Engineer: The target is 50S ribosomal protein L29 from Planctomycetota: MLKDRSRIERQLTFSQQQLSVIEAKLETDGVTGKARTKNPVWRKLSAEHRQLRRRLYAVAALEKREADAAQRKADKANGVAAPVEA

The starting minibinder is: SSEAARMIQEIKDLMKKGDFEKAFDKLKDLYVNHADEIDSVEEVEFLLNFALEELKKAGSKGEPYGVLIISTLVMLIQRKKEQQ

Folding the sequences together gives this model.
């Protein structure tokens, strides 16, 4: 789980950097705006970036769901333990 | 390590064949997943010089993967130098 998140984050950081590189190259070549989105390499890198963002969001959502469940379990255990002070 | 050295050789072979898209894809894998396995920054500097020569031979056929390959190699060199 944590290894997968770290790998996805590295891939996402790299993807963002390379997307910026291709955008700068296209701008230098005079390709801007909508024409930029029709470039096949830009489309490939953009799609990969979006896929990685969705995967990271899914991992983060799973982690939050697990953390919330663990917190509710801990709260229940503490509540049961607290009345024992008799 | 021998794994990173093998990946570097594969990247060289792909560029010699003119397959810069696959060369970039393999270089991405090297950078993202295997950067720490590269023995020295000199090894990456040799790869950069190799890539520049192959892209010079390829001309426009290497673009736009050429800029992506060079950018990645520069970033890899910078990362290795910071670790030293």
């Amino acid at each position: 789980m944590l290894k997968d998140r770290s790998r996805i984050e590295r891939q996402l950081t790299f993807s963002q950097q390379q997307l910026s590189v291709i955008e700068a190259k296209l701008e230098t070549d005079g390709v801007t705006g909508k024409a930029r989105t029709k470039n096949p390499v830009w489309r490939k890198l953009s799609a990969e970036h979006r896929q990685l963002r969705r995967r990271l969001y899914a991992v983060a959502a799973l982690e939050k769901r697990e953390a919330d469940a663990a917190q509710r379990k801990a709260d229940k255990a503490n509540g049961v333990a607290a009345p024992v002070e008799a | 390590s021998s794994e990173a050295a093998r990946m570097i050789q594969e990247i060289k072979d792909l560029m010699k064949k003119g397959d810069f898209e696959k060369a970039f894809d393999k270089l991405k894998d090297l950078y993202v997943n295997h950067a720490d396995e590269i023995d020295s920054v000199e090894e990456v500097e040799f790869l950069l010089n190799f890539a520049l020569e192959e892209l010079k031979k390829a001309g426009s056929k290497g673009e736009p993967y050429g800029v992506l390959i060079i950018s990645t190699l520069v970033m890899l060199i910078q990362r290795k130098k910071e670790q030293q």

All structures and binding effects discussed here are computed, not measured.

What does K28H do, in the binder's second helix?

Analyst: It comes out behind in the prediction and is dropped. Lys28 packs on the target's Phe14 and forms a salt bridge with its Glu48. Histidine keeps the packing but, shorter and mostly neutral, loses the bridge, a likely cost. The binder's Phe24 also leaves target Phe14, and its Val32 loses a backbone hydrogen bond to target Arg10.

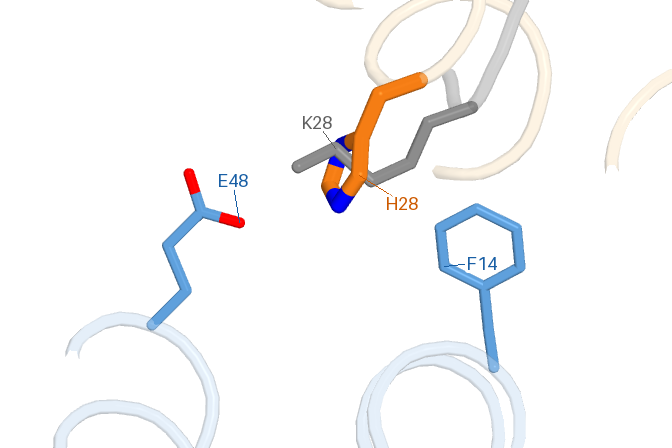
K28H beside target Phe14 and Glu48, with the old side chain gray, the new one orange and target residues blue. Throughout, dashed lines are the polar contacts of just the one model drawn; the text follows the consensus of the predictions, so the two can differ.

Engineer: And M75I, in the fourth helix?

Analyst: The prediction is about level, so methionine stays. Met75 lies against the target's Phe14 and Gln17, while isoleucine reaches only Gln17. This particular contact with Phe14 seems dispensable.

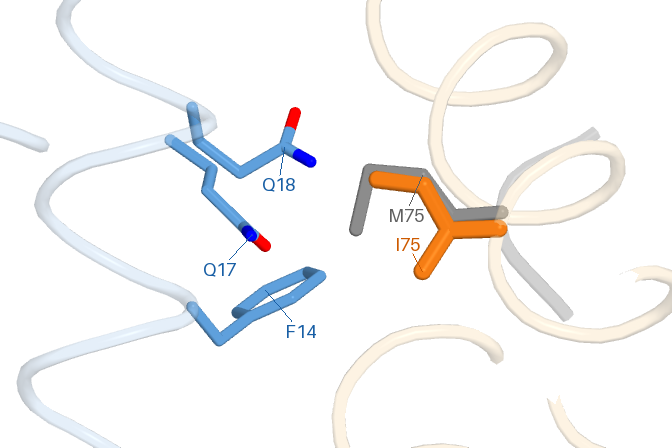
M75I with target Phe14, Gln17 and Gln18.

Engineer: What about F24D, in the second helix?

Analyst: It roughly ties with the current lead and is not kept. Phe24 rests on the target's Phe14 and Gln18, whereas aspartate only grazes Gln18. The binder's Glu21 loses its salt bridge to target Lys44, and its Val32 the bond to target Arg10. The contacts don't explain why these losses cost so little.

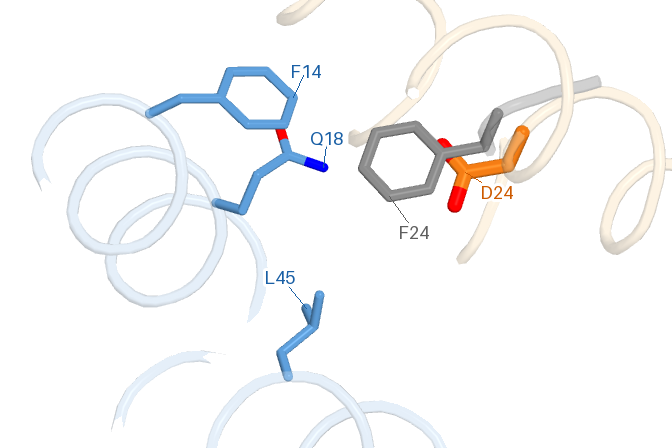
F24D with target Phe14, Gln18 and Leu45.

Engineer: How does L68P fare, in the fourth helix?

Analyst: It comes out far behind and is discarded. Leu68 packs against the target's Gln18, Val21 and Leu45; proline has only a backbone hydrogen bond to Gln18. The binder's Phe24 and Pro64 also lose their packing on target Gln18 and Ile22, respectively. Proline probably both removes useful hydrophobic bulk and distorts the helix.

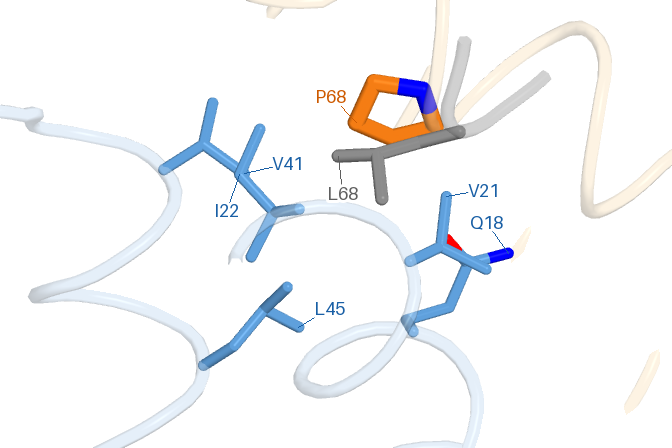
L68P among target Gln18, Val21, Ile22, Val41 and Leu45.

Engineer: What happens with F24L?

Analyst: The prediction puts it behind, so phenylalanine remains. Leucine gives up the ring's packing on target Phe14 and scarcely reaches Gln18. Yet aspartate loses that packing too and stays level, so lost contact alone cannot account for this.

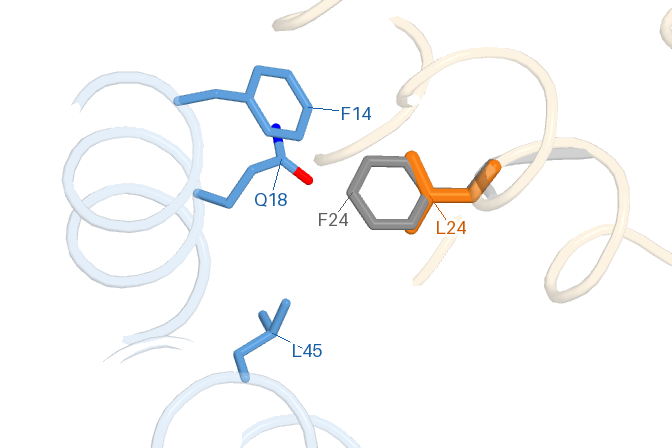
F24L with target Phe14, Gln18 and Leu45.

Engineer: And V67I, in the fourth helix?

Analyst: That falls behind the current lead, which stands. Both side chains pack on the target's Val21 and Lys25, so the extra carbon finds no new partner. The binder's Asp25 ends up near target Glu48, and repulsion between them may contribute, though the cause is uncertain.

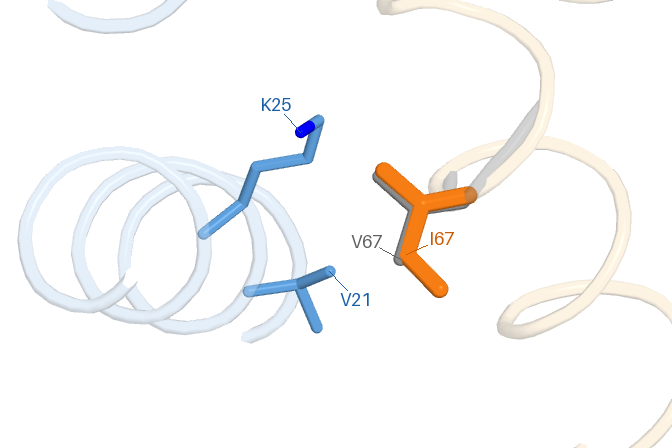
V67I against target Val21 and Lys25.

Engineer: What does E21D do, in the second helix?

Analyst: It makes little predicted difference and is not adopted. Glu21 forms a salt bridge with the target's Lys44, while the shorter aspartate makes no lasting contact. The bridge itself appears optional, at least when the negative charge remains.

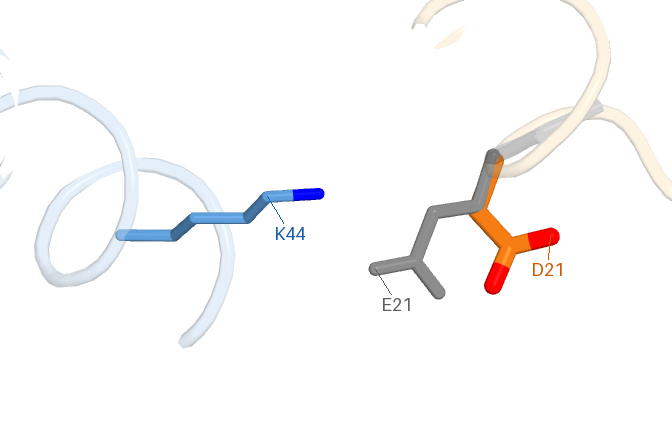
E21D near target Lys44.

Engineer: How about N33D, in the same helix?

Analyst: It comes out ahead in the prediction and becomes the current lead. Asn33 only brushes the target's Arg7 and Arg10. Aspartate packs on Arg7 and forms salt bridges with both. Since the shape hardly changes, the gain most likely comes from placing a negative charge beside this positive patch.

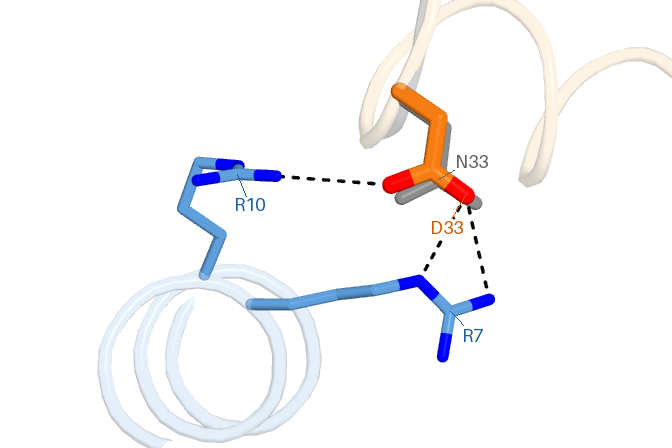
N33D with target Arg7 and Arg10.

Engineer: With Asp33 in place, what does V32I do next door?

Analyst: The result is essentially unchanged, and valine stays. Either residue packs on the target's Gln11 and Phe14 and hydrogen-bonds to its Arg10 through the backbone. The larger side chain fits but seems to add nothing.

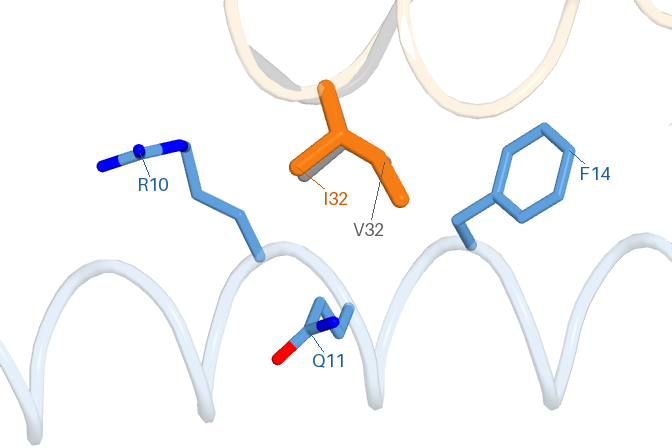
V32I with target Arg10, Gln11 and Phe14.

Engineer: And T72V, in the fourth helix?

Analyst: It finishes about even and is not carried forward. Thr72 packs on the target's Phe14 and hydrogen-bonds to its Gln18. Valine, similar in shape but without a hydroxyl, keeps only the packing. The binder's Ser71 now bonds to Gln18 and its Phe24 meets target Leu45, which may compensate.

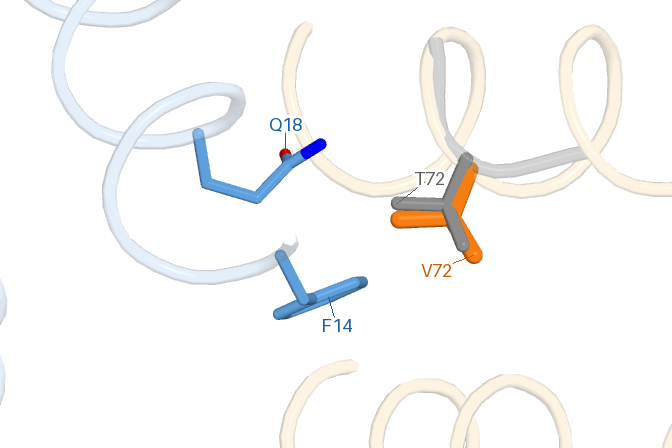
T72V with target Phe14 and Gln18.

Engineer: What about F24Y?

Analyst: It is neither ahead nor behind, so the current lead holds. Tyrosine preserves the packing on target Phe14 and Gln18 and adds a hydrogen bond to Gln18. The binder's Ser71 also bonds to Gln18, and its Glu63 packs on target Lys25. New hydrogen bonds may only replace those made with water.

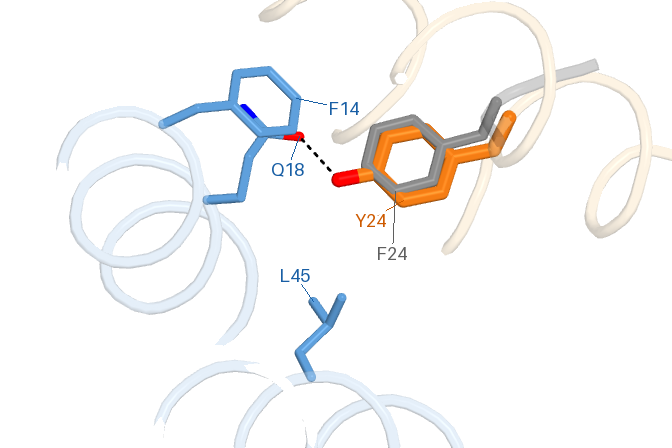
F24Y with target Phe14, Gln18 and Leu45.

Engineer: How does L52E fare, in the third helix?

Analyst: The prediction hardly moves, and leucine is retained. Neither residue makes lasting contact with the target, which probably explains the indifference. The binder's Asp25 again approaches target Glu48, this time with no evident penalty.

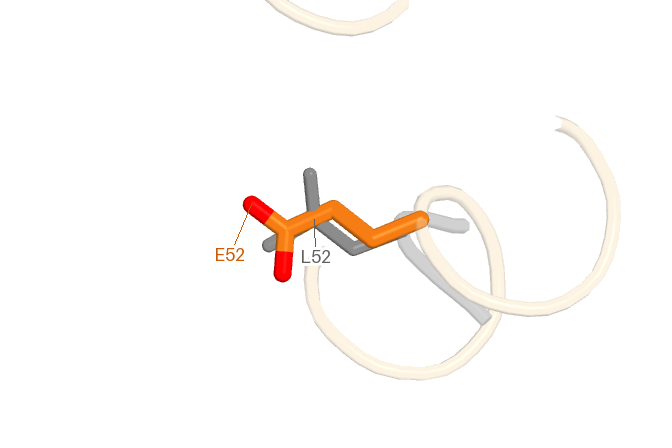
L52E, with no target residue close enough to be drawn.

Engineer: What happens with L68A?

Analyst: It comes out behind and is set aside. Alanine loses leucine's packing on the target's Gln18, Val21 and Leu45, only skimming Gln18 and Val41. The binder's Pro64 and Val67 come away from target Ile22 and Val21, and its Asp25 nears target Glu48. Binder Phe24 trades target Gln18 for Leu45, and binder Ser71 bonds to Gln18, without making up the loss. Since alanine suits helices, leucine's bulk itself appears to matter.

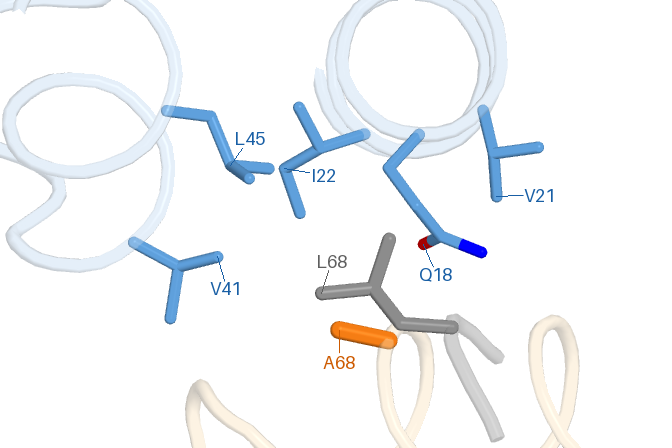
L68A among target Gln18, Val21, Ile22, Val41 and Leu45.

Engineer: And E21Y?

Analyst: This one trails the current lead and is not kept. Tyrosine packs on the target's Lys44 in place of the salt bridge. The bridges from binder Asp25 to target Lys44 and from binder Lys28 to target Glu48 vanish too. Unlike aspartate, tyrosine removes the charge and adds bulk, which may upset this cluster.

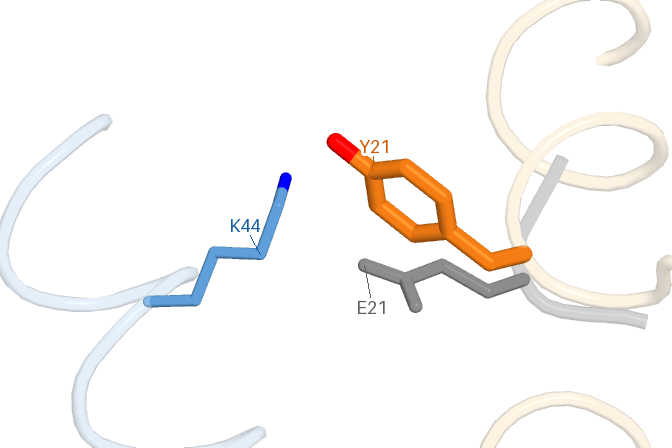
E21Y near target Lys44.

Engineer: What does Y65L do, in the fourth helix?

Analyst: It comes out level, so tyrosine stays. Both pack on the target's Val41, suggesting that the contact needs no aromatic ring. The binder's Leu68 gains packing on target Ile22, while its Asp25 draws close to target Glu48.

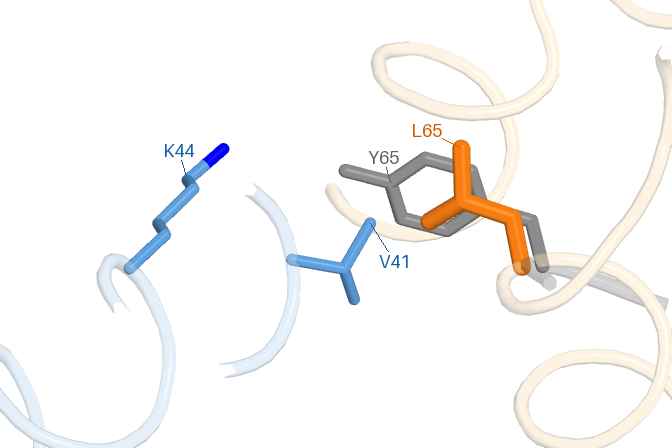
Y65L with target Val41 and Lys44.

Engineer: How about T72M?

Analyst: The prediction places it far behind, and threonine remains. Methionine still packs on target Phe14 but loses the hydrogen bond to Gln18, while binder Phe24 gains contact with target Leu45. Valine loses that bond without harm, so methionine's length is the likelier problem, perhaps crowding a site suited to a compact residue.

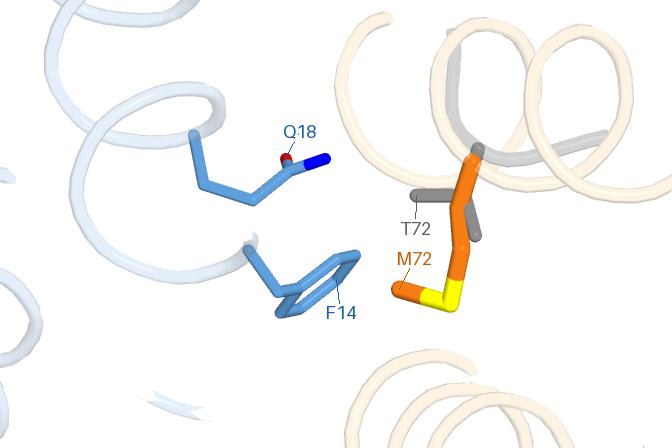
T72M with target Phe14 and Gln18.

Engineer: And E21I?

Analyst: It comes out behind and is dropped. Isoleucine makes only glancing contact with the target's Lys44 and cannot form glutamate's salt bridge. With aspartate level and both neutral replacements behind, a negative charge here seems to matter more than the bridge itself.

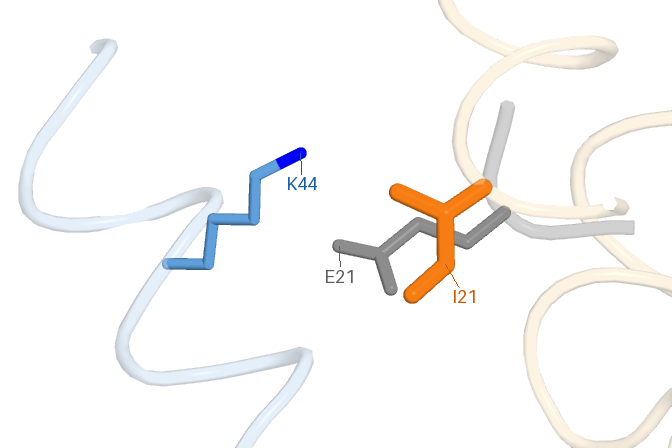
E21I near target Lys44.

Engineer: What does P64L do, in the fourth helix?

Analyst: It comes out ahead and becomes the current lead. Pro64 packs on the target's Ile22 and Val41; leucine keeps those and extends to Lys25 and Leu26. The binder's Leu68, Glu63 and Glu21 gain packing on target Ile22, Lys25 and Lys44, respectively, although its Val67 leaves target Val21. Fuller coverage of this largely hydrophobic patch plausibly explains the gain.

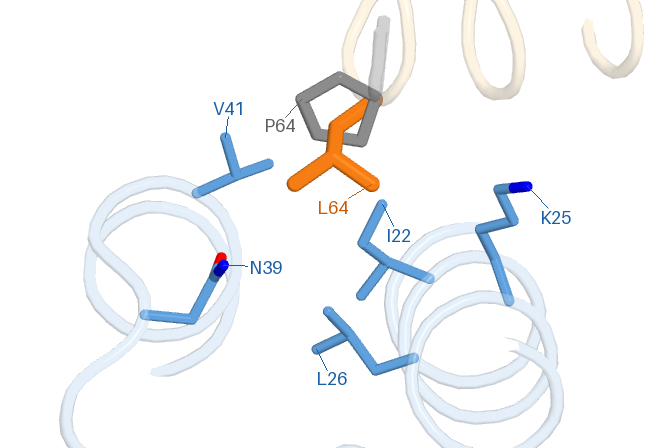
P64L among target Ile22, Lys25, Leu26, Asn39 and Val41.

Engineer: Which design is best overall?

Analyst: The one carrying N33D and P64L, which comes out far ahead of the start, with a confidently predicted interface. Its sequence is: SSEAARMIQEIKDLMKKGDFEKAFDKLKDLYVDHADEIDSVEEVEFLLNFALEELKKAGSKGELYGVLIISTLVMLIQRKKEQQ

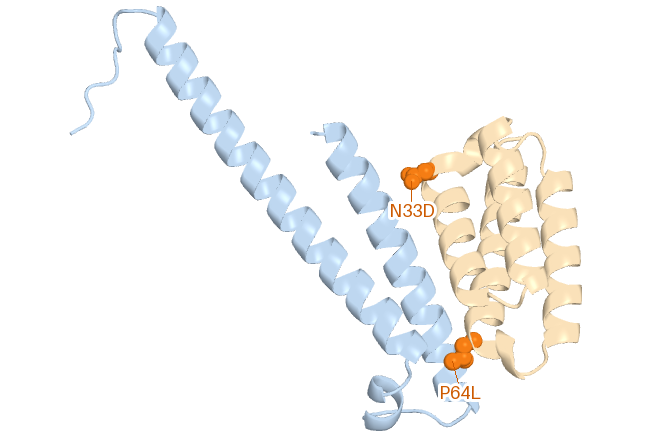
The final complex, with the target pale blue, the binder pale orange and side chains that differ from the start as orange spheres.

Engineer: What does this target want from a binder?

Analyst: The predictions favor leucine's hydrophobic bulk at binder positions 64 and 68, covering the target's Val21, Ile22, Leu26, Val41 and Leu45. They also favor complementary charges: Asp33 against target Arg7 and Arg10, an acidic residue at 21 near target Lys44, and Lys28 facing target Glu48.

Around target Phe14, a compact threonine or valine suits binder position 72, valine or isoleucine suits 32, and phenylalanine or tyrosine keeps the packing at 24, though aspartate is tolerated. Positions 52, 65 and 75 accept the substitutions tried.

The predictions argue against proline or alanine at 68, methionine at 72, neutral hydrophobic residues at 21, histidine at 28, leucine at 24 and isoleucine at 67.